Client: The target is an SCP-2 sterol transfer family protein from unclassified bacteria: MAVTCAEIFARMPEQFDAEVAGDWDAKVAYKIEGEGGGNWAMTVSNGSCSVAQGEVDDATATIITDCETWVGIAEGSVEPTTAFMTGKIRIEGNMADVMKAQKVIKRADA

The starting nanobody, numbered sequentially along its chain, is: DVQLQESGGGLVQAGGSLRLSCAASGSFDDFLIVGWWRQAPGKEREFVARIIFGDTTELADSVKGRFTISIDSAENTLALQMNRLKPEDTAVYYCFAKGNGEYWGQGTQVTVSS

This is the structural model for those sequences.
Amino acid sequence: MAVTCAEIFARMPEQFDAEVAGDWDAKVAYKIEGEGGGNWAMTVSNGSCSVAQGEVDDATATIITDCETWVGIAEGSVEPTTAFMTGKIRIEGNMADVMKAQKVIKRADA
Amino acid sequence: DVQLQESGGGLVQAGGSLRLSCAASGSFDDFLIVGWWRQAPGKEREFVARIIFGDTTELADSVKGRFTISIDSAENTLALQMNRLKPEDTAVYYCFAKGNGEYWGQGTQVTVSS
């Protein structure tokens, strides 16, 4: 069946590339709007990655999108750059942390 | 909020080169996408070149191999090196930056004569 947003976030630590992350430490929040959405946070510390469900108040950056867009990115049917340019993804906070977050997750779920 | 100002446009013969520069009132490192678009008379604005997430470059097919885009972080300028110019490259060229907001420069005219 179709991949859910929750499944994508649950698998995110498996996709983490510690070599790309190096000594980067950050917490990035994800606000997924609409049906199947919710709030998640990715924490990268000491070369390790964890993802927890819930709102956080100490993230340096927040990525805001909807579940359909996020699933599309994970499946390869939506280009992340196009989604950002057309407003399907909105970003608040530290842009450098968003850039790094995008790079440390080597592949999206199918 | 952020102001972008282009320079370096002008008149050049076909086969020639120009280098466009864009200065910003804020750091280009604070944007996820920066780049250049152009608009020829009677046509819609079209993509030319961009830098995505600070390290990936994309160029329109019509300019690949002729144009190069770069950021000089020390000078905080976005550059477009245009080589082997053709009359079809004649347009107003606009600097663009996108992060939380979307910003455009006022444009600089490039005219390529045959």
């Amino acid at each position: 069946m179709a991949v859910t947003c929750a499944e994508i976030f649950a698998r995110m630590p498996e996709q983490f590339d510690a070599e790309v992350a190096g000594d980067w430490d950050a917490k990035v929040a994800y606000k997924i709007e609409g049906e199947g959405g919710g709030n998640w946070a990715m924490t990268v510390s000491n070369g390790s990655c964890s993802v927890a469900q819930g709102e956080v108040d100490d993230a340096t950056a927040t990525i805001i999108t909807d579940c359909e867009t996020w699933v599309g990115i994970a499946e390869g049917s939506v280009e992340p750059t196009t989604a950002f340019m057309t407003g399907k993804i909105r970003i608040e906070g530290n842009m450098a942390d968003v850039m790094k977050a995008q790079k440390v997750i080597k592949r999206a779920d199918a | 909020d952020v102001q972008l100002q282009e320079s370096g446009g002008g008149l050049v013969q076909a086969g020639g080169s120009l280098r466009l520069s864009c200065a910003a009132s804020g750091s280009f490192d604070d944007f996820l996408i920066v780049g250049w678009w152009r608009q020829a008379p009677g046509k819609e604005r079209e993509f030319v070149a961009r830098i995505i997430f600070g390290d990936t470059t994309e160029l329109a097919d019509s300019v690949k191999g002729r144009f190069t885009i770069s950021i000089d972080s020390a000078e905080n300028t976005l550059a477009l090196q245009m080589n082997r110019l053709k009359p079809e490259d004649t347009a107003v060229y606009y600097c663009f930056a996108k992060g939380n907001g979307e910003y455009w420069g006022q444009g600089t005219q490039v005219t390529v004569s045959s």

Consultant: All structures and effects here come from computer predictions, not measurements.

Client: Does Phe96Met, in the binder's CDR3, hurt binding?

Consultant: No, predicted binding is essentially unchanged. Phe96 rests against the target's Met85, while the methionine only grazes it, so that close contact seems dispensable. We keep the starting sequence as the working design.

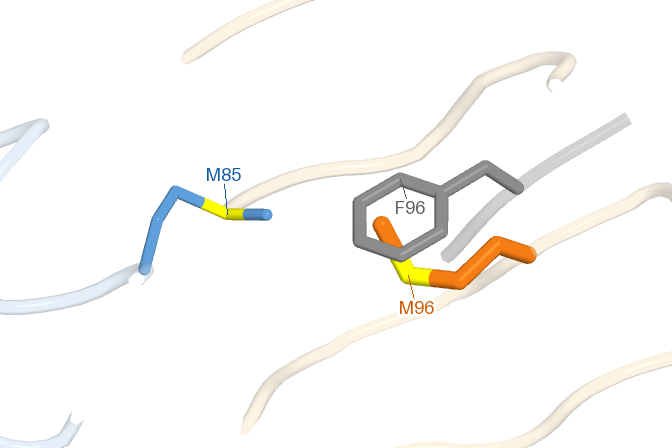
Phe96Met beside Met85, with the old side chain gray, the new one orange and target residues blue. Each close-up shows one of several predicted models, with close polar atoms joined by dashes; the discussion ignores those that don't recur across predictions.

Client: Do Leu32Tyr in CDR1 and Arg50Trp in CDR2 compromise binding relative to the working design?

Consultant: Yes, the pair is predicted to compromise it. Leu32 sits among the target's Phe84, Ile91, Met95 and Met99, while Arg50 skims Thr81 and Met85. The variant has no reliable pose. Burying a tyrosine hydroxyl in that greasy patch could be costly, but this pair alone cannot assign blame.

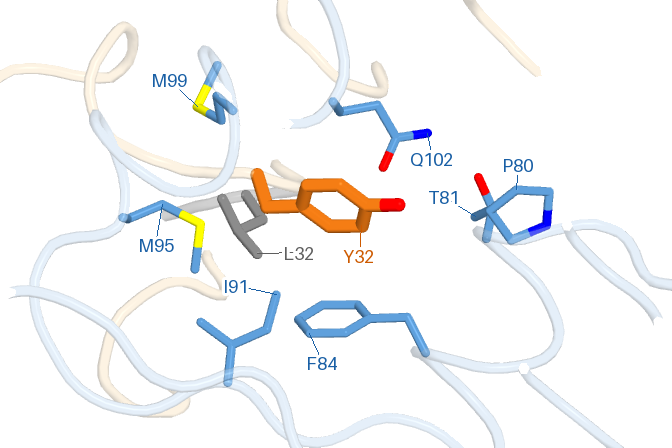
Leu32Tyr with target residues including Phe84, Ile91, Met95 and Met99.

Client: Any binding penalty from Gly99Phe in CDR3?

Consultant: Yes, a predicted penalty. Gly99 lies just within reach of the target's Phe84 and Met95, and with phenylalanine the binder's placement becomes uncertain. There may be no room for a ring, or the loop may need glycine's flexibility.

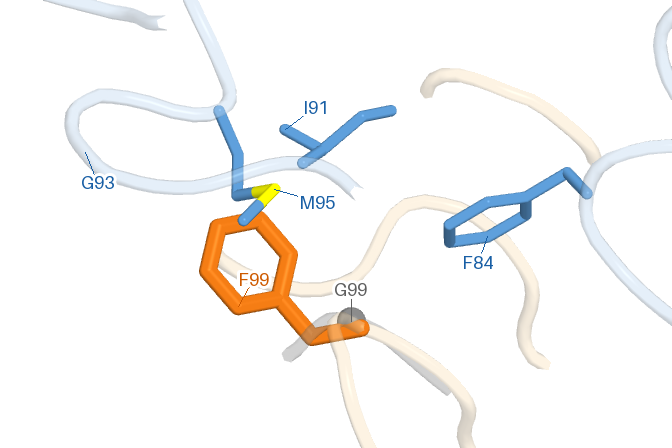
Gly99Phe, overlaid on the earlier pose, near target Phe84, Ile91, Gly93 and Met95.

Client: Following Asp29Ala in CDR1, how does the binder compare with the working design?

Consultant: It is predicted to bind comparably. Both side chains merely brush the target's Met99, so the charge apparently contributes little at this edge. We keep Asp29.

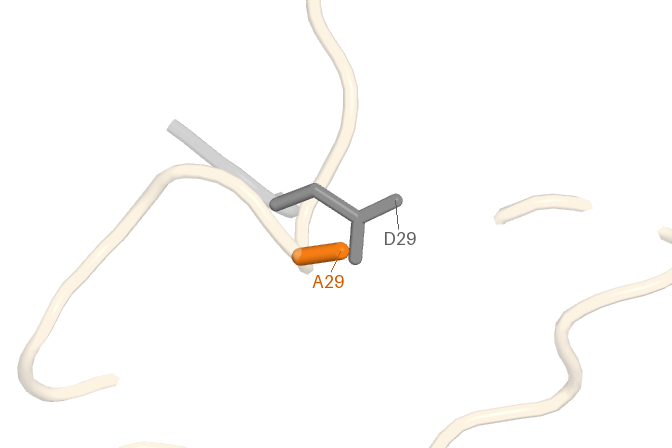
Asp29Ala, with no target residue close enough to be drawn.

Client: Do Asp30Thr in CDR1 and Ile52Leu in CDR2 hurt binding?

Consultant: Yes, they hurt predicted binding. Asp30 hardly reaches the target's Met95, whereas Ile52 leans on Thr81. No dependable pose emerges for the variant. Leucine branches farther from the backbone and may fit differently, though either edit could be responsible.

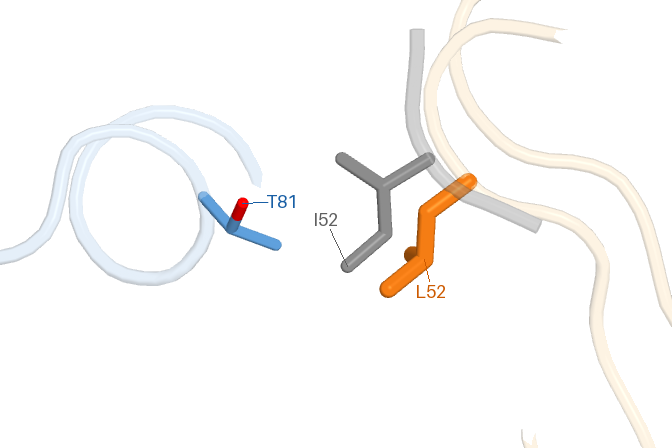
Ile52Leu beside target Thr81.

Client: Does Ile52Phe on its own compromise binding?

Consultant: Yes, the prediction is worse. Isoleucine's contact with the target's Thr81 gives way to an unresolved arrangement. Both side chains are hydrophobic, which suggests that shape matters here and favors compact, branched isoleucine.

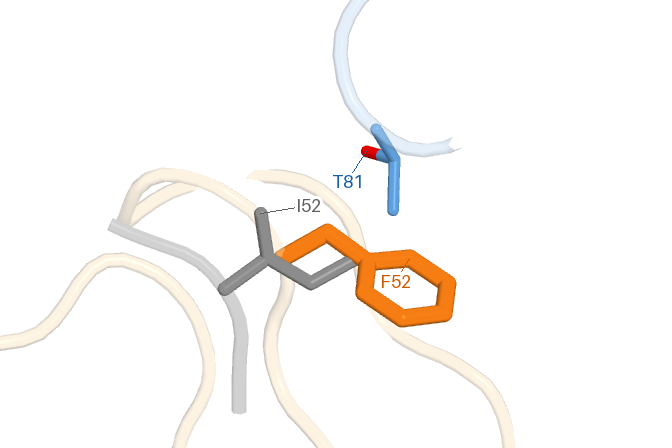
Ile52Phe beside target Thr81.

Client: Any penalty from Phe96Leu with Lys98Arg, both in CDR3?

Consultant: Yes, the model predicts one. Phe96 touches the target's Met85, and Lys98 lies along Phe84 and Met85; the variant cannot be placed with confidence. Since position 96 tolerates methionine, I suspect arginine, whose broad tip may fit poorly despite keeping the charge.

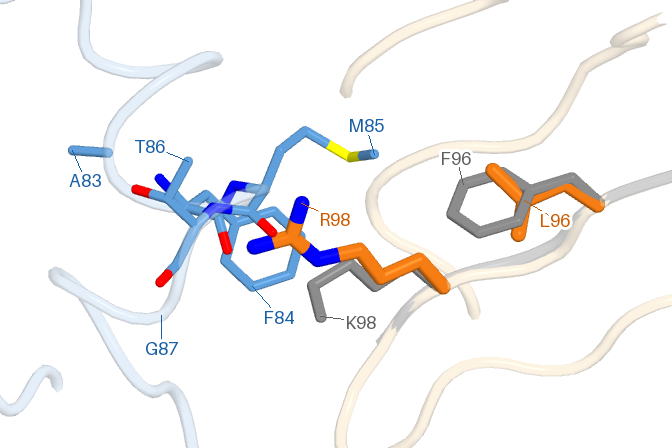
Lys98Arg and Phe96Leu, overlaid on the earlier pose, near target Phe84, Met85 and Gly87.

Client: Following Ile52Pro and Phe53Met in CDR2, how does the binder compare?

Consultant: It is expected to bind worse than the working design. Ile52 meets the target's Thr81 and Phe53 meets Gln102, but the variant's contacts are uncertain. Proline could distort the loop, and methionine gives up a flat aromatic face; their effects are inseparable here.

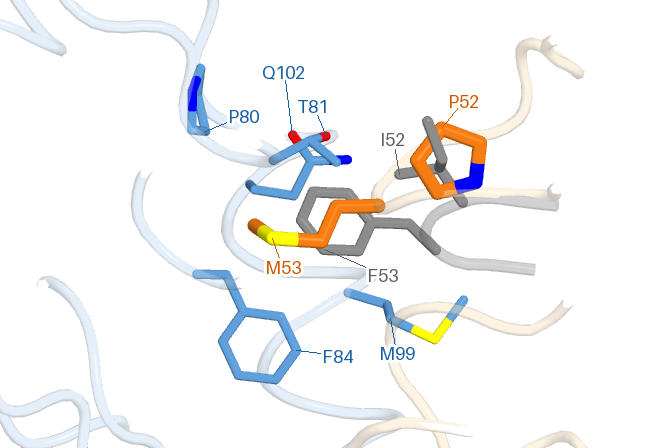
Phe53Met and Ile52Pro with target residues including Thr81, Met99 and Gln102.

Client: Do Asp30Phe, Leu32Met, Phe96Met and Gly99Asp together hurt binding?

Consultant: Yes, computed binding suffers, and there is no trustworthy pose. The edits alter Leu32's hydrophobic fit and put a charge where Gly99 approaches the target's Phe84 and Met95. Either could matter, as could the ring replacing peripheral Asp30. Only Phe96Met has looked harmless alone.

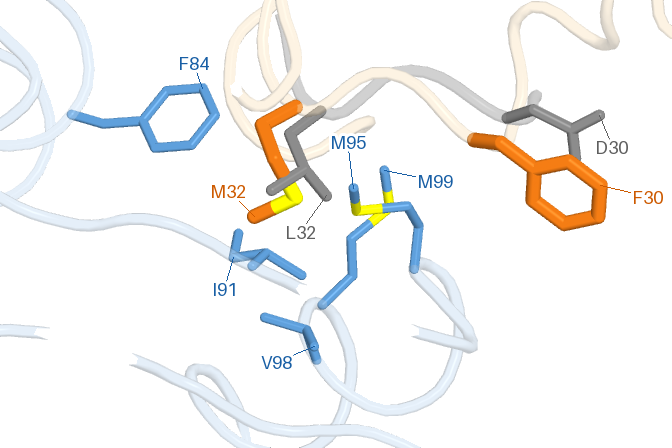
Leu32Met and Asp30Phe near target Phe84, Ile91, Met95, Val98 and Met99.

Client: Do Leu32Phe and Lys98Phe compromise binding relative to the working design?

Consultant: Yes, according to the prediction. Both original residues contact the target's Phe84, and with two rings in their place the model finds no convincing arrangement. Crowding is possible, as is a need for lysine's slender chain and charged tip.

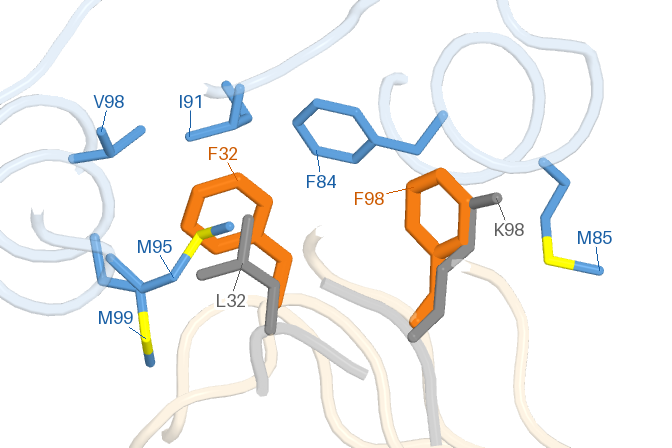
Leu32Phe and Lys98Phe near target Phe84, Met85, Ile91 and Met99.

Client: Any penalty from Arg50Trp with Gly54Asp, both in CDR2?

Consultant: None; it's a large predicted bonus, and this becomes the working design. Where Arg50 only skimmed the target's Thr81 and Met85, tryptophan lays a broad ring against both. Gly54 scarcely reached the target's Met99; aspartate contacts it and forms a salt bridge with Lys103.

The binder's Phe53 also shifts from Gln102 to Met95 and Ala96, and its Lys98 gains a hydrogen bond to the backbone of Phe84. Better hydrophobic coverage and charge pairing plausibly both help, though neither edit is isolated. Trp50's presence here also points to Leu32Tyr as the earlier liability.

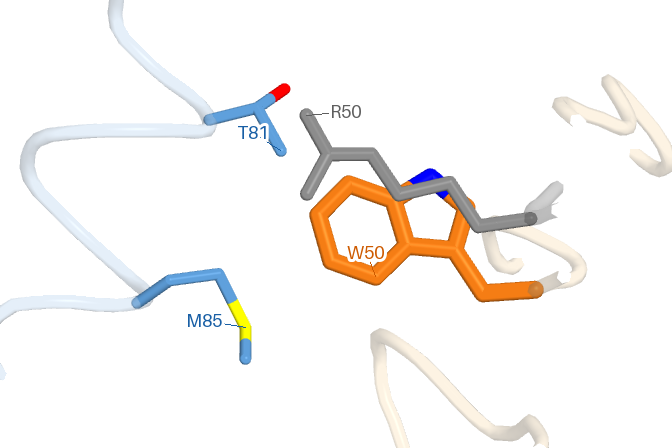
Arg50Trp beside target Thr81 and Met85.

Client: Following Asp54Gly and Lys98Glu, how does the binder compare with this working design?

Consultant: It is predicted to bind far worse, with no settled pose. Glycine removes Asp54's salt bridge to the target's Lys103. Glutamate cannot donate the hydrogen bonds Lys98 makes to the backbone of Phe84 and Met85, and carbonyl oxygens there would probably repel it. Both losses may count.

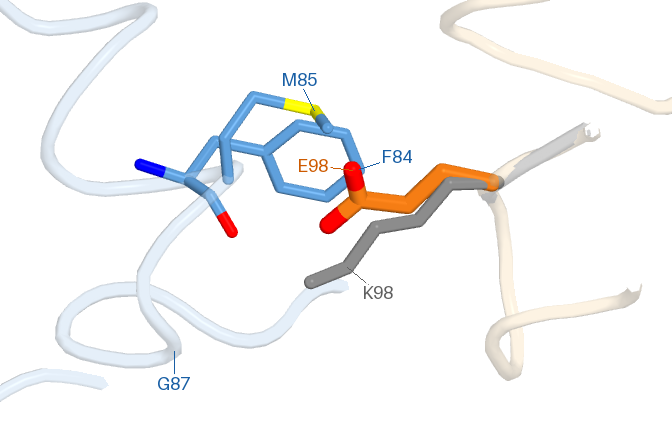
Lys98Glu, overlaid on the earlier pose, near target Phe84, Met85 and Gly87.

Client: Do Asp29Val, Ile33Leu, Lys98Ile and Gly99Arg hurt binding?

Consultant: Yes, predicted binding falls sharply, and the pose is unreliable. Asp29 is marginal, but Ile33 in CDR1 nestles against the target's Phe84 and Met85. The variant reshapes that residue, removes Lys98's hydrogen-bonding tip and puts a long, charged side chain near Phe84, Ile91 and Met95. No single cause can be picked out.

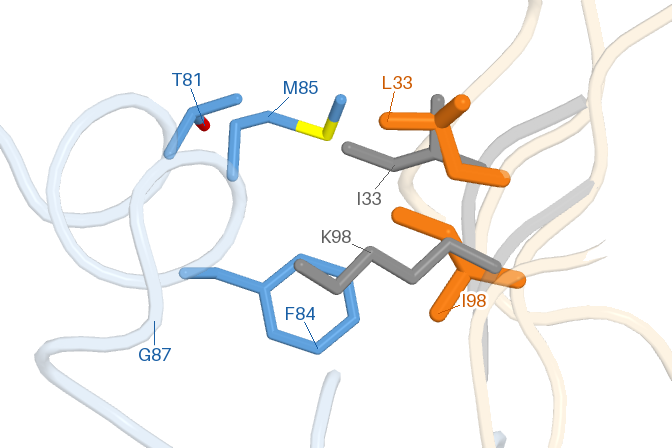
Lys98Ile and Ile33Leu, overlaid on the earlier pose, near target Thr81, Phe84 and Met85.

Client: Does Asn100Ser in CDR3 compromise binding?

Consultant: No, it's a predicted improvement, and we carry it forward. Asn100 lies against the target's Glu92 and hydrogen-bonds to the backbone of Gly93. Serine only lightly touches Ile91, Glu92 and Met95, so the contacts don't explain the gain. Perhaps a smaller residue lets the loop settle more easily.

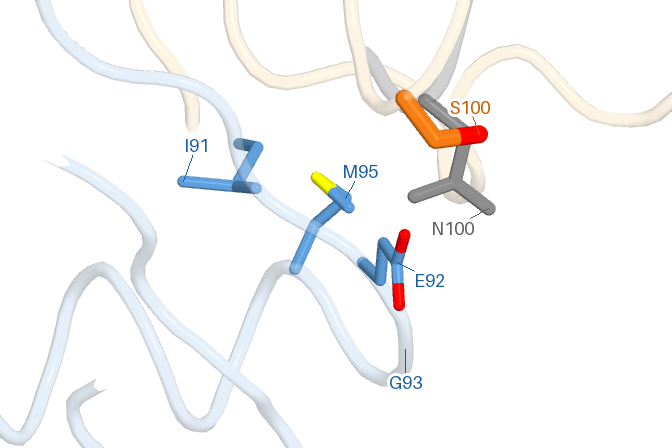
Asn100Ser near target Ile91, Glu92, Gly93 and Met95.

Client: Any penalty from Ile52Leu with Phe96Ser?

Consultant: Yes, a large one in the prediction, which yields no clear pose. In the working design, Ile52 just brushes the target's Thr81 and Met99, while Phe96 rests on Met85. Small, polar serine may leave a hydrophobic gap, but leucine at 52 also appeared in an earlier weaker variant, so both are suspects.

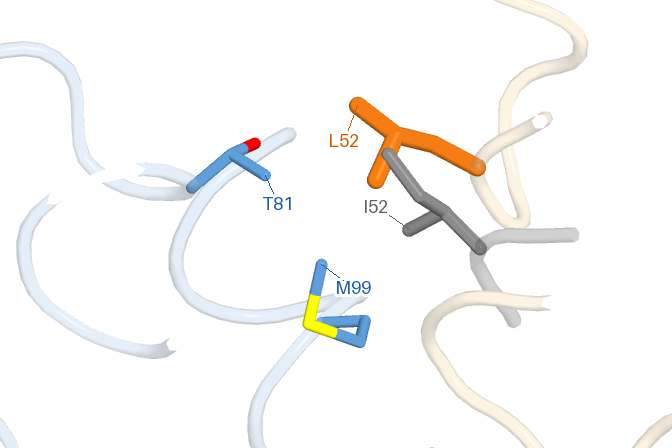
Ile52Leu near target Thr81 and Met99.

Client: Following Leu32Phe, Phe53Tyr, Asp54Gln and Phe96Leu, how does the binder compare?

Consultant: It is predicted to bind better and becomes the working design. Phe32 keeps leucine's contacts with the target's Phe84, Ile91 and Met99 and adds Val98, perhaps filling the patch more fully. Tyr53 covers Met95, Ala96 and Met99 as phenylalanine did, while Leu96 only grazes Met85.

Gln54 has no steady contact, but the binder's Asp55 takes over the salt bridge to Lys103, and its Ile52 moves against Met99. No edit earns individual credit. Still, Phe32 and Leu96 are tolerated here, which suggests their earlier setbacks came from the accompanying Lys98 edits.

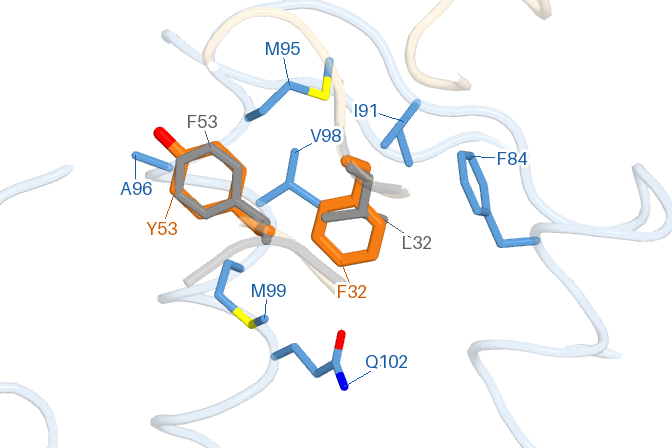
Leu32Phe and Phe53Tyr with target residues including Phe84, Ile91, Met95, Ala96, Val98 and Met99.

Client: Do Asp30Tyr, Tyr53Asp, Asp55Ser and Gly99Leu hurt binding?

Consultant: Yes, severely in the model, which cannot place the variant reliably. Aspartate puts a charge where Tyr53 covers the target's nonpolar Met95, Ala96 and Met99, and serine cannot keep Asp55's salt bridge to Lys103. Positions 30 and 99, previously in faint contact, also gain bulk. Any of these could contribute.

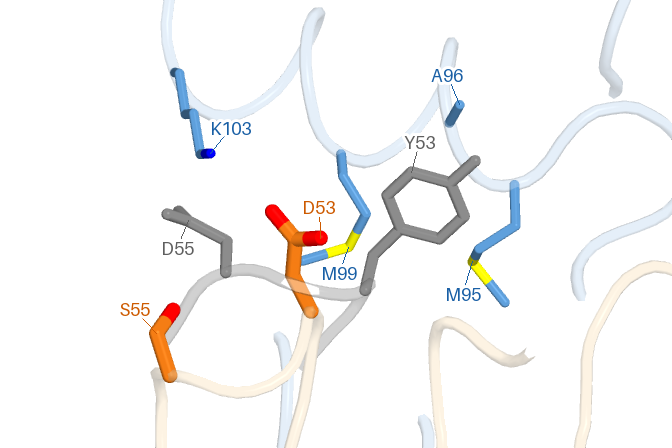
Tyr53Asp and Asp55Ser near target Met95, Ala96, Met99 and Lys103.

Client: Do Phe31Ile, Phe32Ile, Ile33Phe and Ser100Gly compromise binding?

Consultant: Yes, predicted binding is far worse and the pose is in doubt. Phe31 barely reaches the target's Met95, but Phe32 and Ile33 together cover Phe84 and its neighbors. Swapping their shapes might open a gap and create a clash, while glycine removes the side chain resting on Glu92. The effects cannot be separated.

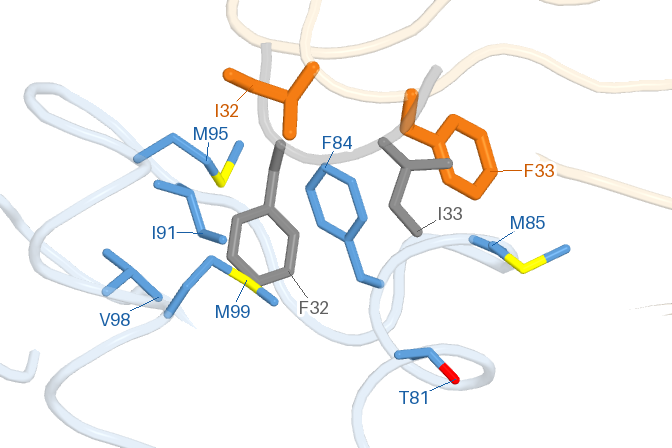
Phe32Ile and Ile33Phe with target residues including Phe84, Met85, Ile91 and Met99.

Client: Which design comes out best overall?

Consultant: The working design, carrying Leu32Phe, Arg50Trp, Phe53Tyr, Gly54Gln, Phe96Leu and Asn100Ser. It is predicted to bind far better than the start, with a confidently modelled interface: DVQLQESGGGLVQAGGSLRLSCAASGSFDDFFIVGWWRQAPGKEREFVAWIIYQDTTELADSVKGRFTISIDSAENTLALQMNRLKPEDTAVYYCLAKGSGEYWGQGTQVTVSS

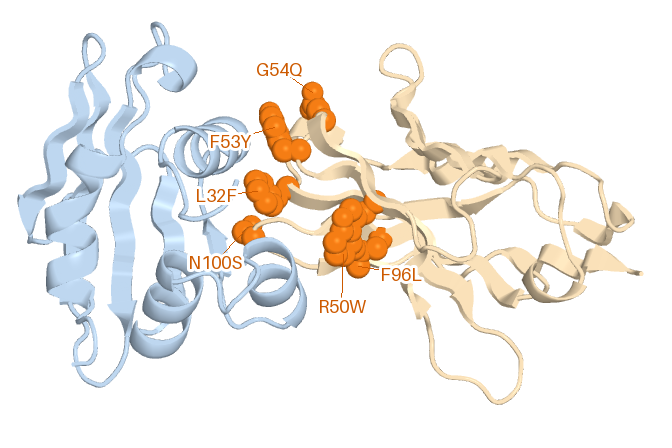
The final complex, with the target pale blue, the binder pale orange and side chains differing from the start as orange spheres.

Client: What does this target want from a binder?

Consultant: The predictions favor well-fitted hydrophobic cover for its largely helical surface. On the binder, that means Phe32 against Phe84, Ile91, Val98 and Met99; Ile33 against Phe84 and Met85; Trp50 over Thr81 and Met85; Ile52 against Thr81 and Met99; and an aromatic ring at 53 over Met95, Ala96 and Met99.

They also favor polar anchors: the binder's Lys98 bonding to the backbone of Phe84 and Met85, and an aspartate at 54 or 55 pairing with Lys103. Small Ser100 suits the edge by the target's Glu92. Binder position 29 tolerates alanine, and 96 accepts several sizeable hydrophobic residues.

They argue against replacing the binder's Ile52, Lys98 or Gly99, or putting polar groups into the hydrophobic patch. Only Ile52Phe and Gly99Phe show a predicted cost on their own, however; the other warnings rest on combined edits.